# Shaping a minibinder against an isochorismatase hydrolase

The starting design was a 73-residue minibinder that sat against an isochorismatase hydrolase from Acidithiobacillus, pairing its third strand with a target strand and resting its second helix on a target helix.

Target sequence: MSQRNGLVVIDLQFGFSPDAGLVESIRDVARDYAVVVATRFCSLPDSLFRLRLGDGHDGGAIIDVGHSLIVDKPGYGLDQTAITALREFDVDEWGLVGSRTGACIMACAFSLWDAGIPFHVLHELCAVENGSLRDATEMILQRQFGQ

Starting binder: PPTAEEFKARILAANPNVEEVTIEERPSAPPGSGPRYYAEVRFKNSPRPLEFAVYPDDLELFPVVLRIVRKLQ

Backbone model:
């Protein structure tokens, strides 16, 4: 039986100014997936995001990469609303891409792990601030998940 | 394939907590995929809408959308 893969595109939003090459690579790769789900970071009122990081932190509109579903993400990780939605798709395993490797990507990986949802991170399709942070995140994920 | 009005009617019927469904047609990315309906589902008891982007001929996504809507409060 063939494996049916889905893709979760984390917080790929115009306001975060992601690299154009990364956006195009995600668009190209997304065509190979049976299901593409996008998250939109949208902090809640009174959250630490609003109190400590201010108005300029929200990413605004989702960049369209061919996704079928948009789920708001009020925090770093995936909440129960997002997990519920992902479980409804007939998907054997989810790839994680988007922004950022040492923040939302890592948090979302732990969310999927805790929910028992098979996944892998496509590190080359994740925005990072530097190579050292990517290396550190990869080490953490390998140690914790055997990836 | 279901029309936009059929999508809307079925979503409204799926969960009594659905307050409003709006659907608009948007150009899709990647180029060459054709236009998609962009649906926004608002719930009576939540400020968090659920949004879908569907191709009119995607028969697999609609049943999934309904299952998700039925489970969300």

Along the paired strands, binder Glu51 and Ala53 made backbone hydrogen bonds to target Ile70 and Ser68. The binder's helix gathered Val64, Arg67, Ile68 and Lys71 around target Glu88, while binder Arg36 and Arg48 formed salt bridges with target Asp64 and Asp79. Nothing here rests on binding measurements; every structure and outcome is a prediction.

Each mutant was made from the best design so far, the incumbent, and compared with it.

## The loops and the end of the helix

The first mutant had serine in place of Asn15 and glutamate in place of Ala29, and predicted binding was essentially unchanged. Both are loop positions. Residue 15 had no lasting target contact in either form, and residue 29 gave up only a faint touch on target Asp64. Neither substitution was kept.

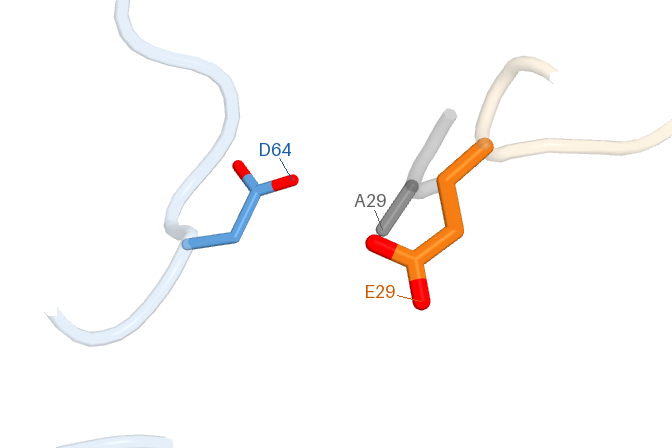
Glutamate in place of Ala29 near target Asp64, with the old binder laid onto the new pose, the old side chain gray, the new one orange and target residues blue. Only one of the repeated predictions is pictured each time, with dashes for its possible hydrogen bonds; the description keeps to bonds found in a majority of the models.

Valine in place of Leu50, together with tyrosine in place of Leu72, gave a predicted loss. Leu50, on the third strand, had rested against target Leu69, and Leu72, just past the helix, against target Thr81 and Thr84. The mutant could not be placed reliably, and either substitution could have been responsible.

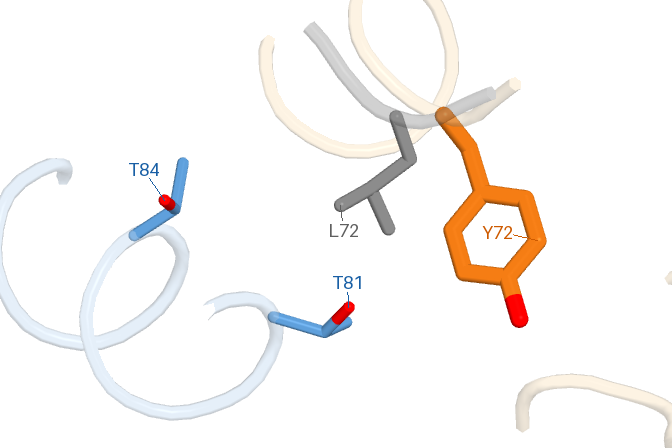
Tyrosine in place of Leu72, with target Thr81 and Thr84.

With lysine in place of Pro30 and histidine in place of Arg67, predicted affinity was lower. Pro30 had grazed target Arg31 from a loop, while Arg67 had held target Glu88 through packing, a salt bridge and a hydrogen bond to its backbone. No dependable pose emerged. The shorter, mostly neutral histidine may have failed to hold the glutamate, or the lysine may have been repelled by target Arg31.

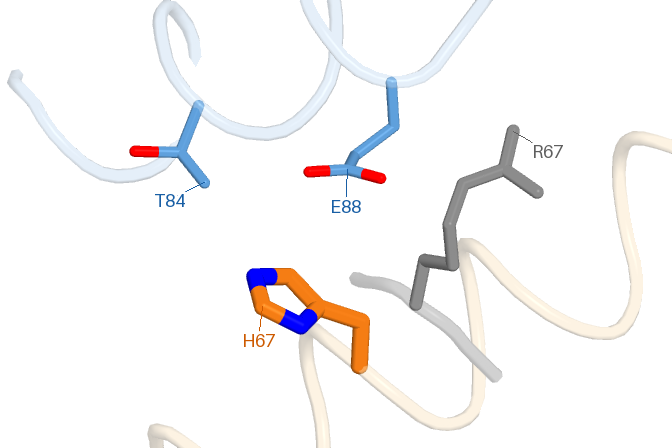
Histidine in place of Arg67, with target Thr84 and Glu88.

Threonine in place of Ala29 was predicted to be tolerated, with no advantage, and the incumbent stayed. Like alanine, threonine only brushed target Asp64, suggesting that this side chain mattered little.

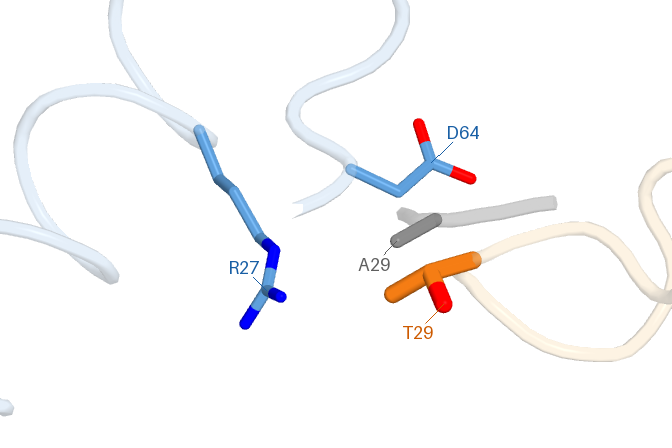
Threonine in place of Ala29, with target Arg27 and Asp64.

Glutamate in place of Leu72 made the modelled interaction weaker. Where leucine had covered target Thr81 and Thr84, the mutant had no well-defined placement. Threonines offer methyl groups as well as hydroxyls, so this patch plausibly preferred an aliphatic partner to a charged one.

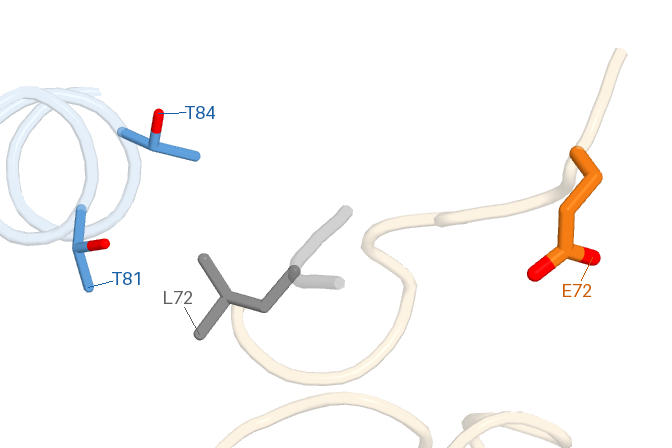
Glutamate in place of Leu72, laid onto the earlier design's pose beside target Thr81 and Thr84.

## The paired strand and its neighboring loops

Leucine in place of Ala53 brought a predicted gain and became the incumbent. The backbone hydrogen bond to target Ser68 survived, and the longer side chain now reached target Ile70. The benefit probably came from adding hydrophobic contact across strands that were already paired.

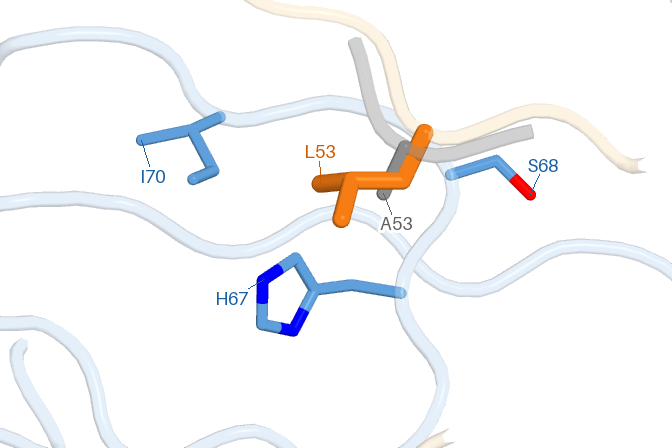
Leucine in place of Ala53, with target His67, Ser68 and Ile70.

Next came leucine in place of both Pro27 and Arg48, and predicted binding was weaker. Loop position 27 made no persistent target contact before or after. In the incumbent, Arg48, in the loop leading into the third strand, formed salt bridges with target Asp72 and Asp79; leucine instead lay against target Asp72 and Pro74. That packing may have been too little to repay the lost charge pairing, though removing the proline could also have mattered.

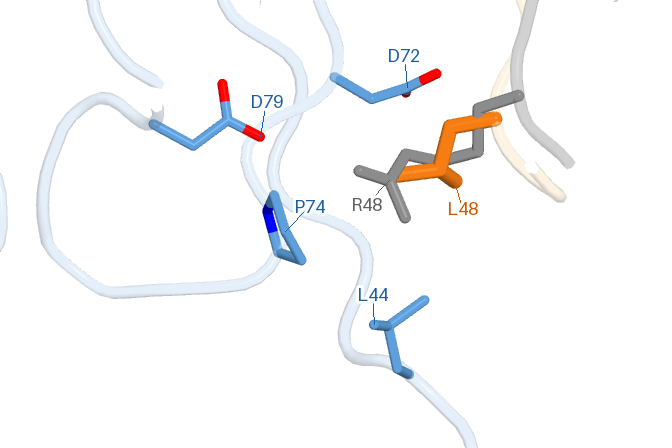
Leucine in place of Arg48, with target Leu44, Asp72, Pro74 and Asp79.

Valine in place of Pro30 with phenylalanine in place of Arg48 was predicted to be advantageous, and both were carried forward. Val30 kept a light touch on target Arg31 and added one on Gly66. Phe48 also gave up the salt bridges, but its ring met target Leu44 as well as Asp72 and Pro74. A broad aromatic side chain may have covered this partly nonpolar patch better than leucine did, although neither substitution was tested alone.

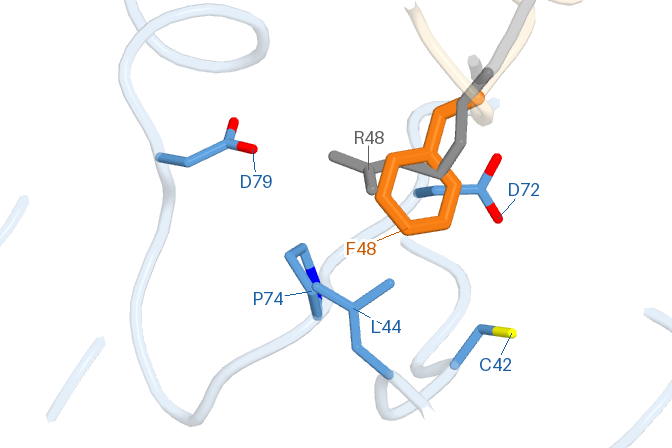
Phenylalanine in place of Arg48, with target Cys42, Leu44, Asp72, Pro74 and Asp79.

Tyrosine in place of both Pro31 and Leu50 produced a large predicted loss. Loop residue Pro31 had skimmed target Arg31, and Leu50 by now sat in light contact with target Leu69, Ile70, Val71 and Thr81. The mutant had no trustworthy pose. A tyrosine may have been too bulky beside the paired strands, but a change in the loop could not be excluded.

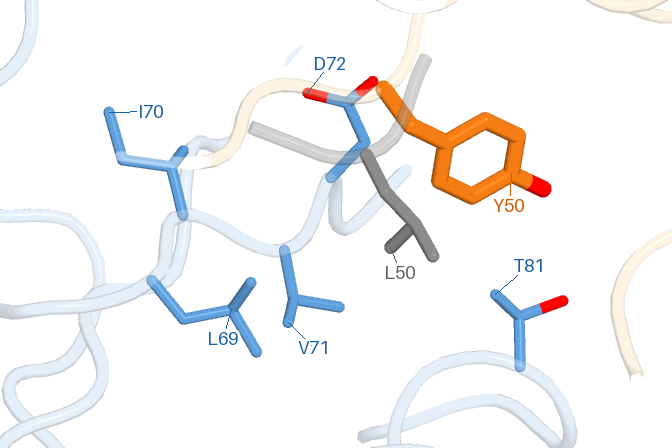
Tyrosine in place of Leu50, with target Leu69, Ile70, Val71, Asp72 and Thr81.

## The helix face

Serine in place of Val64 left predicted affinity about level and was not adopted. Valine had leaned on target Glu88 and Phe89. Serine kept only Phe89, while binder Leu50 settled against target Leu69. Apparently this helix position did not strictly need a hydrophobic side chain.

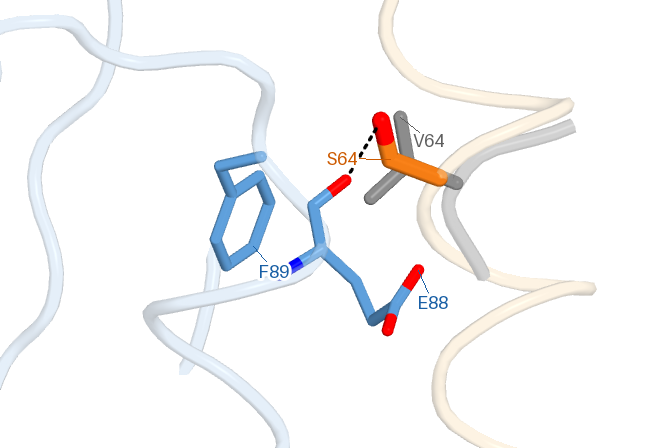
Serine in place of Val64, with target Glu88 and Phe89.

Tryptophan in place of Val64 was predicted to be damaging. The ring retained target Phe89 and exchanged Glu88 for Asp90. Since serine had been tolerated without the Glu88 contact, bulk was the likelier problem, perhaps disturbing how the helix sat.

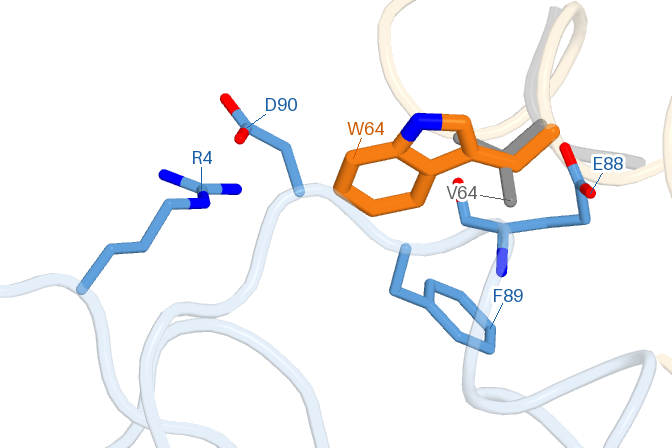
Tryptophan in place of Val64, with target Arg4, Glu88, Phe89 and Asp90.

## The second strand and the loop before it

With serine in place of Pro31 and valine in place of Arg36, predicted binding was much weaker. Pro31 had made only glancing contact with target Arg31. Arg36, on the second strand, had formed a salt bridge with target Asp64 and a hydrogen bond to the backbone of target His67. The mutant found no convincing placement, and the paired substitutions left the cause open.

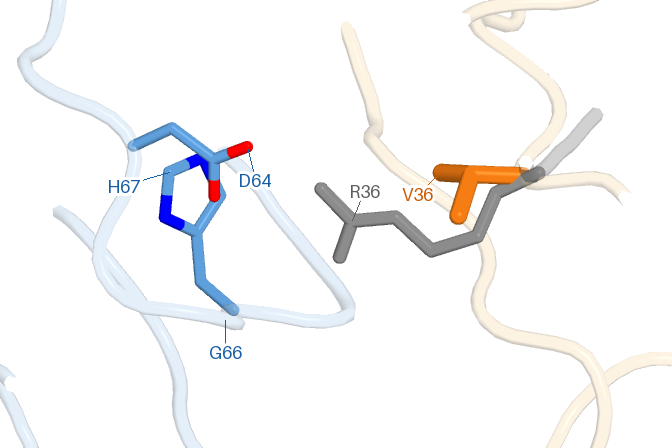
Valine in place of Arg36, laid onto the earlier design's pose beside target Asp64, Gly66 and His67.

Alanine in place of Arg36, on its own, lowered predicted affinity sharply. Again the pose was uncertain, so removing the arginine was enough for a large effect. Its long side chain and charged tip could reach both target Asp64 and the His67 backbone, probably an anchoring role that neither alanine nor valine could fill.

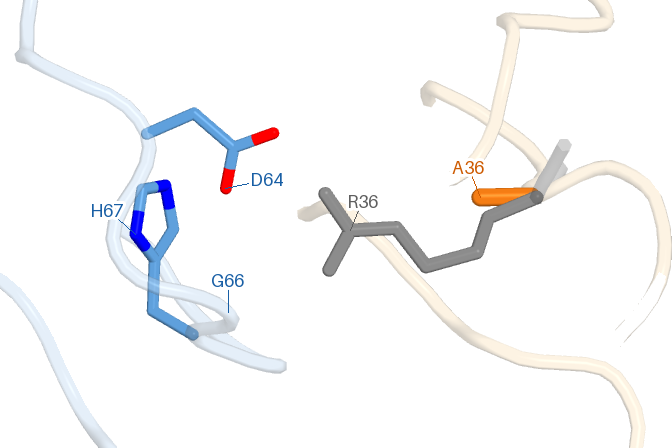
Alanine in place of Arg36, laid onto the earlier design's pose beside target Asp64, Gly66 and His67.

Isoleucine in place of Val30, combined with tyrosine in place of Lys71, weakened the modelled interaction. Ile30 made firmer contact than valine had, against target Arg27, Val65 and Gly66. On the helix, Tyr71 still lay against target Glu88 but could not keep the lysine's salt bridge. The lost charge may have outweighed the added packing, though the two effects were not separated.

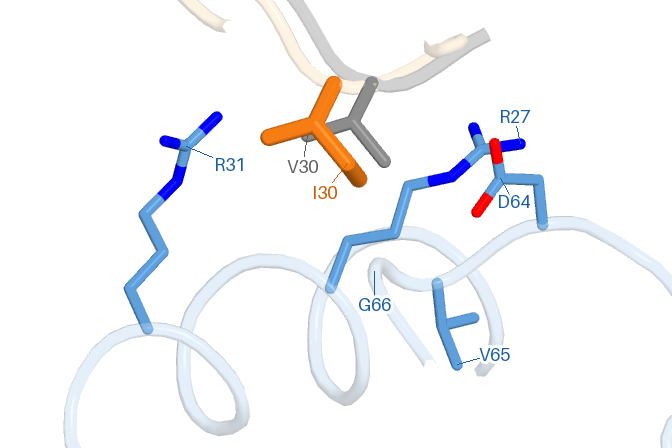
Isoleucine in place of Val30, with target Arg27, Arg31, Asp64, Val65 and Gly66.

## Between strand and helix

Valine in place of Leu50, this time alone, made predicted binding stronger and joined the incumbent. Like leucine, it lightly touched target Leu69, Ile70, Val71 and Thr81, while binder Leu61 lost its contact with target Ser68. These contacts did not explain the gain, although valine's preference for strands might. The result cast suspicion on Tyr72 in the earlier double mutant, but the surrounding design had changed since then.

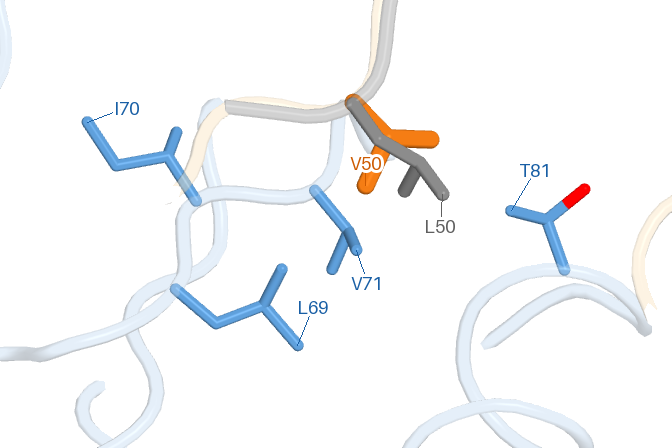
Valine in place of Leu50, with target Leu69, Ile70, Val71 and Thr81.

Leucine in place of Ile68 caused a large predicted loss. This helix residue kept target Ala85 and Glu88 but left Phe89 for Leu69 and Thr84. Nearby, binder Lys71 gained contact with target Thr84, and binder Arg67 stopped packing against target Glu88. Leucine and isoleucine are isomers, so the difference probably lay in how their branching fitted between the helices.

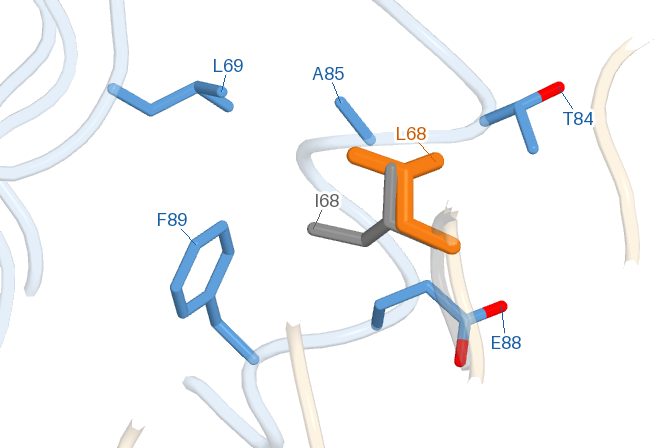
Leucine in place of Ile68, with target Leu69, Thr84, Ala85, Glu88 and Phe89.

## The whole interface

The best design carried valine in place of Pro30, phenylalanine in place of Arg48, valine in place of Leu50 and leucine in place of Ala53. Its predicted binding was much stronger than the starting design's, and its interface was modelled with confidence.

Final binder: PPTAEEFKARILAANPNVEEVTIEERPSAVPGSGPRYYAEVRFKNSPFPVEFLVYPDDLELFPVVLRIVRKLQ

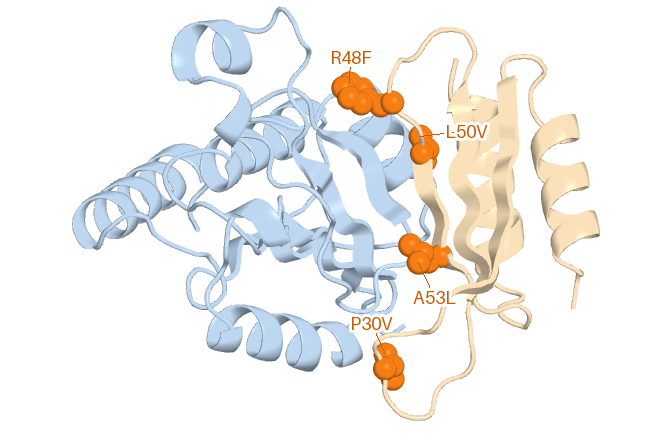
The final complex, with the target pale blue, the binder pale orange and side chains that differ from the start as orange spheres.

The predictions favor a binder that pairs its backbone with target Ser68 and Ile70, with a compact valine at binder position 50 and a leucine at 53 to reach target Ile70. They favor arginine at 36 for target Asp64 and His67, and isoleucine at 68 against target Ala85, Glu88 and Phe89. An aromatic ring at 48 appears to suit target Cys42, Leu44, Asp72 and Pro74, although it arrived together with Val30.

On less direct evidence, they favor keeping positive side chains at binder positions 67 and 71 around target Glu88. The salt bridges from binder Glu51 and Glu60 to target Arg40 and Arg4 persisted but were never tested. Binder position 29 appears permissive, 64 is best kept small, and 72 is best left as leucine. The changes to avoid are a short nonpolar residue at 36, glutamate at 72, a large ring at 64 and probably at 50, and even the seemingly mild swap to leucine at 68.